# Mutating an antibody Fv against an HNH endonuclease

The target was an HNH endonuclease, or possibly one domain of it, from a family of enzymes that cut nucleic acids. The binding site was a surface of strands and connecting loops, and the binder was an antibody Fv with chains VH and VL.

Target sequence: MESPSTAELAPTETFKDSIIDDIEVSDLGRVRRISTGQILTPCLRTNGYVQVTLWNRGIRRTKYVQKLVWEAFNGPLEPLQRVAHLNGDLTDNRLSNLFLESHSDSMRRAWDAKRRKWETIYQGVLW

Starting design: VH: QVQLVQSGAEVKKPGASVKVSCKASGYTLTRIVINWVRQATGQGLEWMGWMRLDKPSLGYAQKFQGRVTMTRNTSISTAYMELSSLRSEDTAVYYCARLKLYPRTPNDDDEDVWGQGTTVTVSS VL: QSVLTQPPSVSAAPGQKVTISCSGSSSNIGNNYVYWYQQLPGTAPKLLIYSNNERESGIPDRFSGSKSGTSATLGITGLQTGDEADYYCGTADDSKDPTLVFGGGTKLTVL

Structure prediction before any mutation:
Amino acid sequence: MESPSTAELAPTETFKDSIIDDIEVSDLGRVRRISTGQILTPCLRTNGYVQVTLWNRGIRRTKYVQKLVWEAFNGPLEPLQRVAHLNGDLTDNRLSNLFLESHSDSMRRAWDAKRRKWETIYQGVLW
Amino acid sequence: QVQLVQSGAEVKKPGASVKVSCKASGYTLTRIVINWVRQATGQGLEWMGWMRLDKPSLGYAQKFQGRVTMTRNTSISTAYMELSSLRSEDTAVYYCARLKLYPRTPNDDDEDVWGQGTTVTVSS
Amino acid sequence: QSVLTQPPSVSAAPGQKVTISCSGSSSNIGNNYVYWYQQLPGTAPKLLIYSNNERESGIPDRFSGSKSGTSATLGITGLQTGDEADYYCGTADDSKDPTLVFGGGTKLTVL
Repeated sequence: MESPSTAELAPTETFKDSIIDDIEVSDLGRVRRISTGQILTPCLRTNGYVQVTLWNRGIRRTKYVQKLVWEAFNGPLEPLQRVAHLNGDLTDNRLSNLFLESHSDSMRRAWDAKRRKWETIYQGVLW
Repeated sequence: QVQLVQSGAEVKKPGASVKVSCKASGYTLTRIVINWVRQATGQGLEWMGWMRLDKPSLGYAQKFQGRVTMTRNTSISTAYMELSSLRSEDTAVYYCARLKLYPRTPNDDDEDVWGQGTTVTVSS
Repeated sequence: QSVLTQPPSVSAAPGQKVTISCSGSSSNIGNNYVYWYQQLPGTAPKLLIYSNNERESGIPDRFSGSKSGTSATLGITGLQTGDEADYYCGTADDSKDPTLVFGGGTKLTVL
């Protein structure tokens, strides 16, 4: 929705073609079908990430929004790269909040989070 | 000002093909989506498919899959729709259109523009 | 058979108000933006309303649109004889690969 104050639009949202035909994504994390203008509804998954479900060439597909956004603006990920969130909010898929990390860095972060949770539980049980 | 100018009326026999052209002018955007919509006399609007002029990207309505072919010539900004194996029920006015379907953003097409229509008559 | 259902005709006197309904499903009107077209005899359709309730440039404010659930409504107040036309609703349908769908049209007569 347009929000002008002196004939100027609200802060600019830029859409670029995604790697999926007929799908574009914005730098604010919205996913839109080019042919219909539909903004696809984000779905929060139990792992904390946001996905969209879409039809593409007769197949129903589910895609992570952070990956769609990053790849639309920066190109395909290499096999050992992962998209991460600067502010730690996995639902904040603005391009400005996304960055690349290696697979090993991602696994180290996940392991550290599990260890911290385990250490908290363990200390609560001991003496 | 954006305009879509279509080719002239056609009379065809059953089993033949027709190819309708749609020349776009007056635009500066790189992404142009052309829709094809037909209307038989006294009937409603029927969507046939879409195509981009700037990329080889298109989609056909299920009903026309296998009979419709959409092509483009980017050097003259012209879209084409070809319908084969014509039947009498294909008699209609065929429109090309740029449709304004979604909320305005800086990169959206801001114009809803229709061609003048091309009458195709299929009779024996 | 049209995916979107509109009444075949409606009528009212000059100066009065009329509404035109458009009924669909969750995969079309429910999930997608609705637009309305006016078609005068012998002419291409003219956009009145897009994005459910936004008026196109040059359309007077006596034309309005709304959407609730799987239904949409075009409202016209202060009817004029020049409003006699066919009116079509349209939207996307995303039950499979997305398509555009139109209602069957409503003929408005101004008596």

Residues were numbered sequentially along each chain, not by an antibody scheme. The target's site included an acidic patch (D17, D21, D22 and E24), a central stretch from R32 to Q38, and a segment from W55 to G58. At the start, VH faced the acidic patch, VL reached the W55 segment, and the chains shared the central stretch.

All structures and binding outcomes here were predicted in silico, not measured. Each step mutated the best design so far and was compared with it, and only improvements were carried forward.

## Around the central stretch and acidic patch

Step 1, VH L101G+R104Y, made binding far less likely, by the model. In CDR-H3, VH L101 had rested against target T36, while VH R104 had no steady partner. The variant could not be placed reliably, so its contacts were unknown. Glycine removes a side chain and loosens the backbone, which may have cost the fit at T36, although the tyrosine could also have contributed.

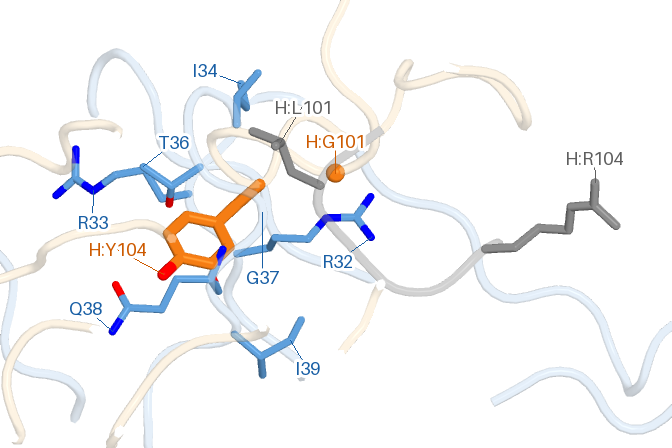
VH L101G+R104Y, overlaid on the earlier pose near target R32, T36 and G37, with old side chains gray, new ones orange and target residues blue. Here and below, any dashes link polar atoms that lie close in one sampled model; the text goes by what most predictions agree on, which may be fewer bonds.

In step 2, VH W50S + VL T99D lowered the predicted likelihood of binding. The broad ring of VH W50, in CDR-H2, had lain against target D22 and S35, whereas VL T99 in CDR-L3 had made no lasting contact. No dependable pose emerged. Serine was probably too small to cover that surface, but its effect could not be separated from that of the added aspartate.

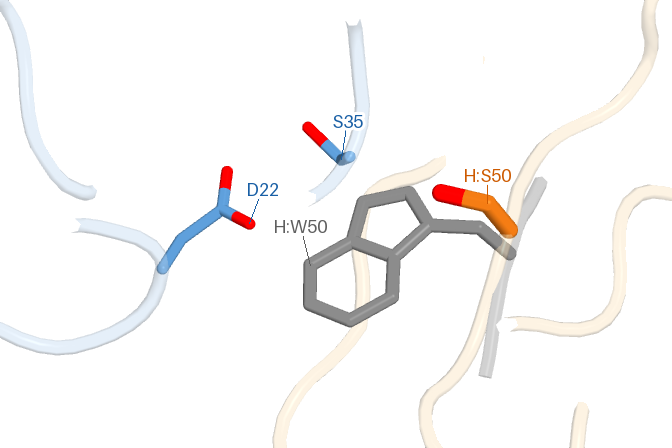
VH W50S beside target D22 and S35.

Step 3 paired VH R52N + VL S95H, and the model rated the variant much less likely to bind. VH R52 in CDR-H2 had formed a salt bridge with target D17, and VL S95 in CDR-L3 a backbone hydrogen bond to target W55. The new arrangement was uncertain. Asparagine is shorter than arginine and uncharged, so loss of the salt bridge was a plausible cause.

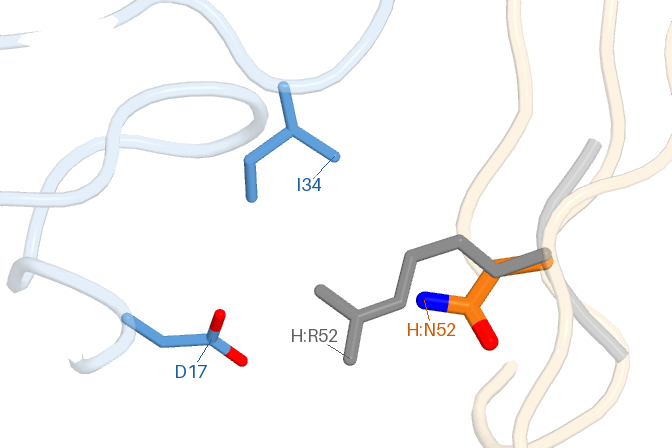
VH R52N, overlaid on the earlier pose, with target D17 and I34.

## CDR-H3 and the VL loops

With VH N107D + VL T99K, step 4 was less likely to bind, by the model. VH N107 had only grazed target E13 and T14, and VL T99 had no regular partner. An aspartate near E13 might have been repelled, but there was no trustworthy pose to check this against.

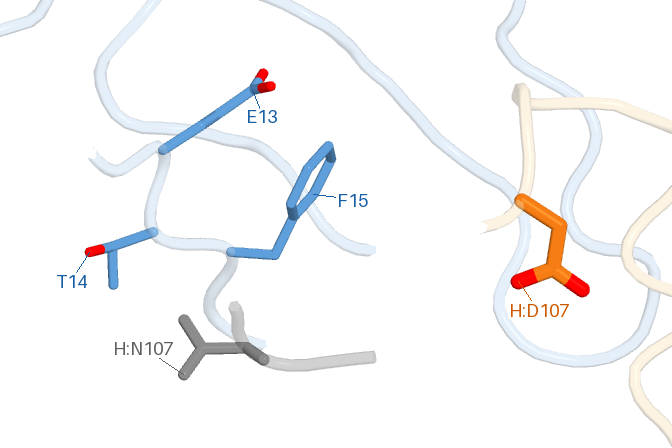
VH N107D, overlaid on the earlier pose, with target E13, T14 and F15.

Step 5, VH P106E + VL K96S, made binding more likely in the model, and both mutations were kept. VH P106 had sat against target T12, while the glutamate only brushed T12 through F15. VL position 96 lay against target W55 as either lysine or serine. These contacts did not explain the gain. Replacing proline may have let CDR-H3 settle differently, though neither mutation was tested alone.

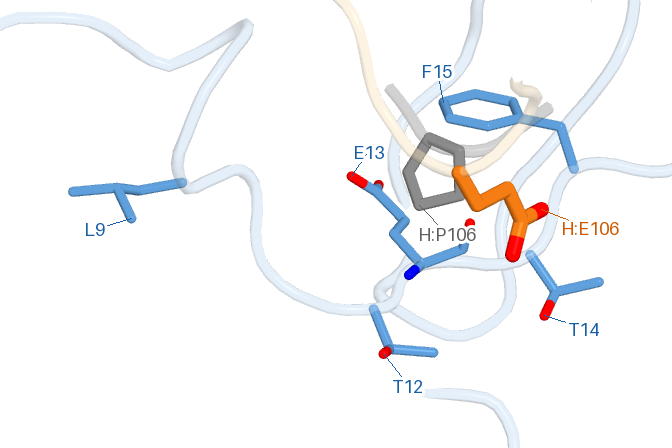
VH P106E near target L9 and T12 through F15.

Step 6 tried VH E106K + VL N32R, and predicted binding became less likely. VH K106 kept only a faint touch on target T12. In CDR-L1, VL R32 leaned on target Q38 as the asparagine had, while VL S96 lost its packing against target W55. Both mutations added positive charge, which may have been unwelcome near the target's R30, R32 and R33.

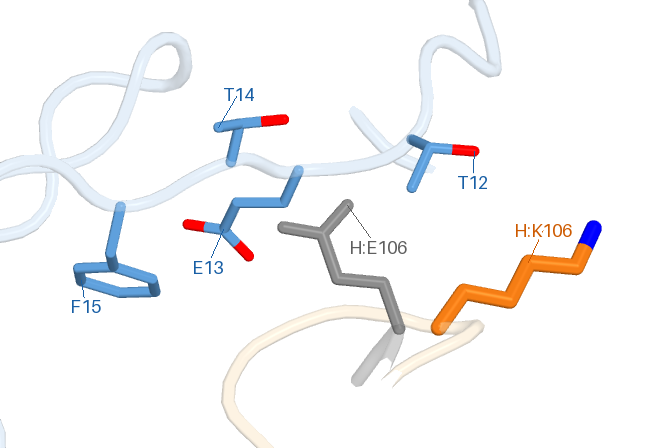
VH E106K with target T12 through F15.

After VH L58W + VL D97E in step 7, the modelled likelihood of binding was about unchanged, and neither mutation was kept. VH position 58, in CDR-H2, hardly reached target R57 with either side chain. In CDR-L3, VL E97 preserved the aspartate's hydrogen bond to the backbone of target G58, suggesting room for a longer acid. Elsewhere, VH Y102 gained packing against target T36, and VL S96 lost it against W55.

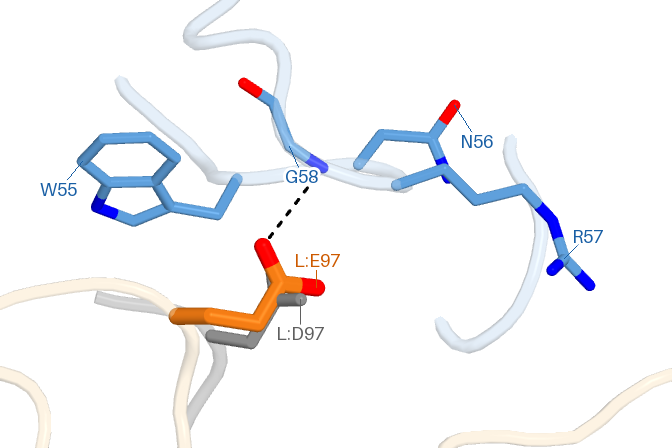
VL D97E beside target W55 through G58.

Step 8, VH S57R + VL D97F, left the Fv far less likely to bind, by the model. VH S57 in CDR-H2 had hydrogen-bonded to target D21, and VL D97 to the target's G58 backbone. The variant had no reliable placement. Unlike glutamate, phenylalanine offers no side-chain group for that backbone bond, and arginine may have been too bulky for the serine's place despite the nearby acid. Either could have explained the drop.

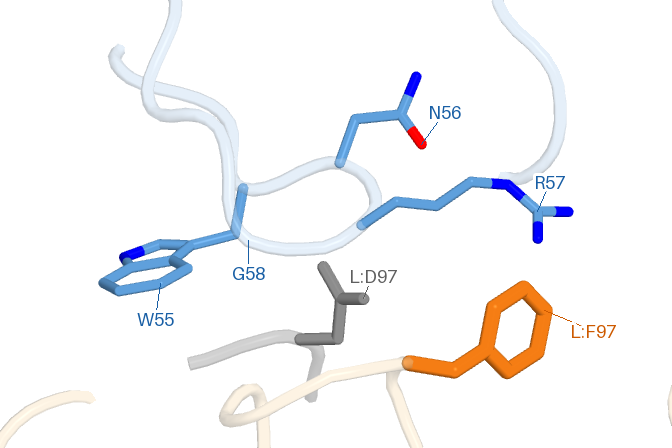
VL D97F beside target W55 through G58.

In step 9, VH T105M + VL Y33S sharply reduced the predicted chance of binding. VH T105 had only skimmed target R32, and VL Y33 in CDR-L1 had lightly met target G37 and Q38. Such faint contacts did not account for so large a loss, and no convincing pose was found. The original residues may have helped shape their loops.

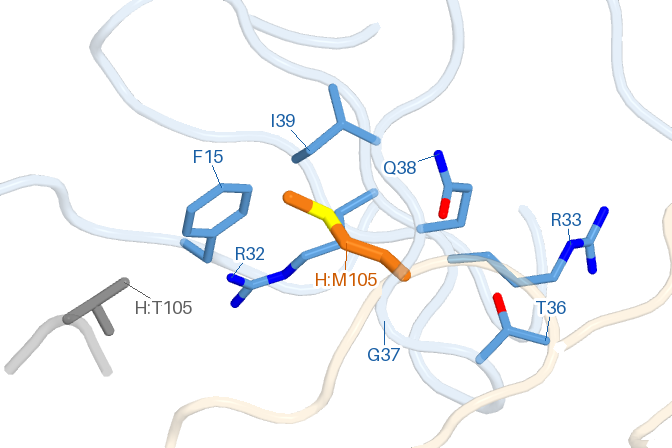
VH T105M, overlaid on the earlier pose, near target F15, R32, G37 and Q38.

## The D17 and Q38 sides of the site

Step 10 combined VH R52Y + VL D94M, which the model judged far less likely to bind. VH R52 had paired with target D17, and VL D94 in CDR-L3 had made a backbone hydrogen bond to target W55. New contacts could not be assigned with confidence. As in step 3, removing the arginine's charge was a reasonable suspect, again confounded by a second mutation.

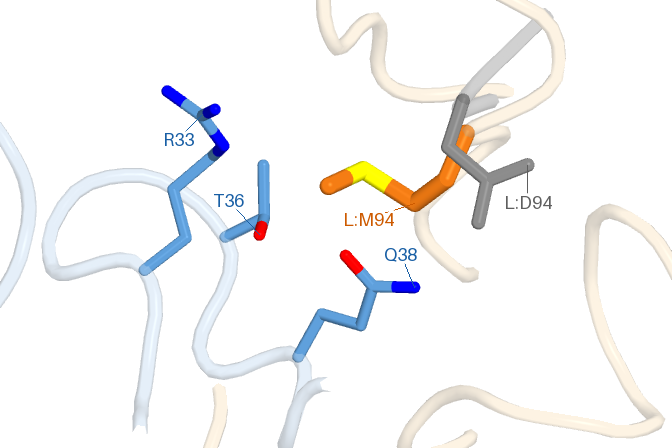
VL D94M with target R33, T36 and Q38.

Step 11, VH R31K + VL N32I, was more likely to bind, by the model, and became the best design so far. In CDR-H1, VH R31 had formed a salt bridge with target E24 and touched I34, but sat close to the like charge of target R32. The lysine bridged to both D17 and E24 without that close approach, so it seemed to fit the acidic patch better. VL I32 stayed against target Q38 and could have shared in the gain. VL S96 lost its packing against target W55.

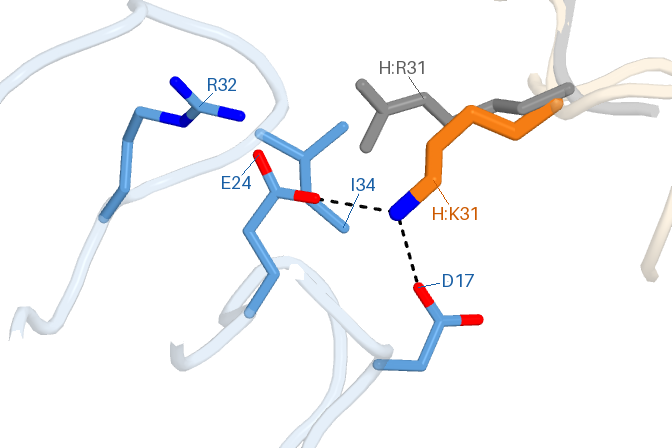
VH R31K among target D17, E24, R32 and I34.

In step 12, VH V33P+Y102K raised the predicted likelihood of binding, and both were carried forward. VH V33 in CDR-H1 had scarcely reached target I34, whereas proline nestled against it, a suitable pairing of nonpolar side chains. VH K102 kept the tyrosine's packing against target R32 and G37 but brought a positive charge near R32. VL Y33 also lost its packing against target G37. The closer fit at I34 may have outweighed these costs, though the proline was not tested separately.

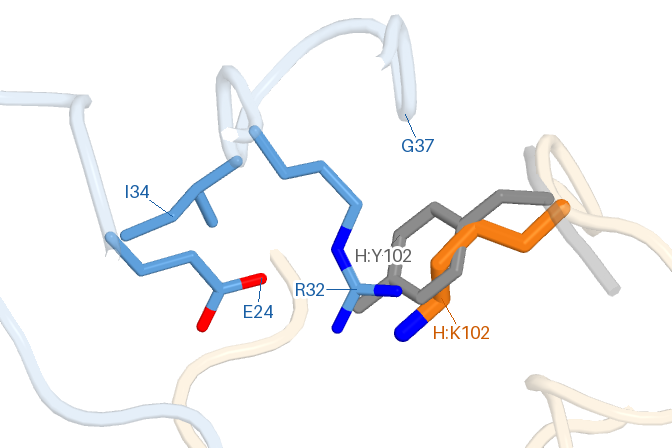
VH Y102K with target E24, R32, I34 and G37.

Step 13 introduced VH R52Y+S57P, and binding became far less likely in the model. The tyrosine traded the salt bridge with target D17 for hydrogen bonds to D22 and the S35 backbone. The proline gave up the bond to target D21 and made a backbone hydrogen bond to target R57.

The pose also shifted. VH K55 switched its salt bridge from target D17 to D21, VH L58 replaced VH W50 against target D22, VH K102 came away from target R32, and VL S96 regained packing against target W55. The new contacts apparently did not compensate for CDR-H2 losing its hold on D17.

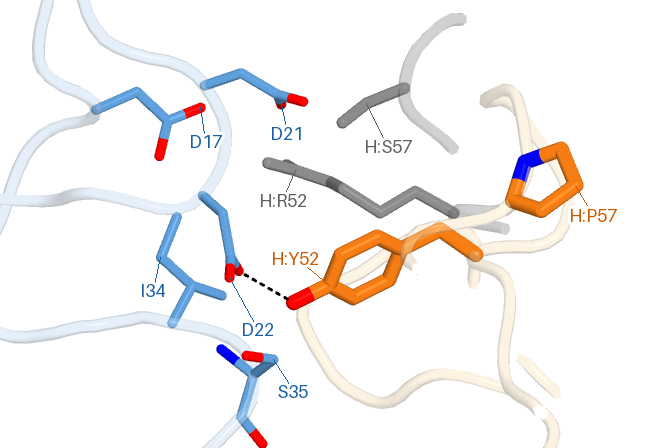
VH R52Y+S57P with target D17, D21, D22 and S35.

Step 14, VL I32N+S96K, left binding about as likely as before, by the model, and was not kept. Both positions returned to their starting residues. VL N32 still lay against target Q38, and VL K96 packed against target W55 where serine had made a backbone hydrogen bond. VL D94 lost its hydrogen bonds to Q38 and W55, while VL Y33 picked up contacts with Q38 and VL S95 a backbone bond to W55. This even exchange hinted that the VH mutations had mattered more in steps 5 and 11.

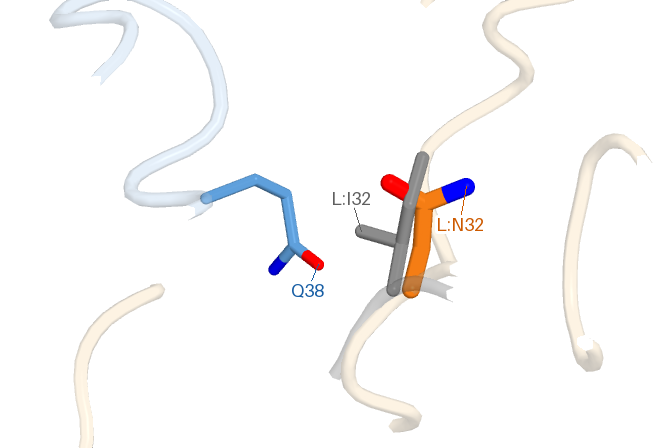
VL I32N beside target Q38.

## The whole interface

The overall best design came from step 12 and carried VH R31K+V33P+Y102K+P106E and VL N32I+K96S. By the model, it was far more likely to bind than the start, although its interface was predicted with only moderate confidence. In this complex VH E106 formed salt bridges with target R30 and R32, which had not appeared when it was introduced.

Final design: VH: QVQLVQSGAEVKKPGASVKVSCKASGYTLTKIPINWVRQATGQGLEWMGWMRLDKPSLGYAQKFQGRVTMTRNTSISTAYMELSSLRSEDTAVYYCARLKLKPRTENDDDEDVWGQGTTVTVSS VL: QSVLTQPPSVSAAPGQKVTISCSGSSSNIGNIYVYWYQQLPGTAPKLLIYSNNERESGIPDRFSGSKSGTSATLGITGLQTGDEADYYCGTADDSSDPTLVFGGGTKLTVL

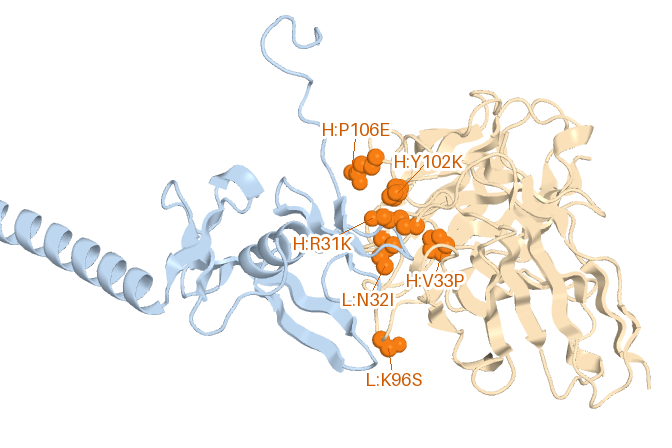
The whole final complex, with the target pale blue, the binder pale orange and side chains that differ from the start as orange spheres.

The predictions favored positive side chains facing the acidic patch, with VH K31, R52 and K55 at target D17 and VH K31 also reaching E24. They favored an acid at VH 106, opposite the target's arginines. Packing came from nonpolar side chains: VH W50 at target D22 and S35, VH P33 at I34, VH L101 and VL A92 at T36, and VL P98 at R33. Hydrogen bonds came from a small polar residue at VH 57 and acids at VL 94 and 97. VL 32 appeared to accept asparagine or isoleucine, and VL 96 lysine or serine.

The predictions argued against replacing VH R52 with a neutral residue, shrinking VH W50, VH L101 or VL Y33, putting lysine at VH 106, or giving up the hydrogen-bonding side chains at VH 57 and VL 97. Because every mutation came with a partner, each of these preferences remained an inference.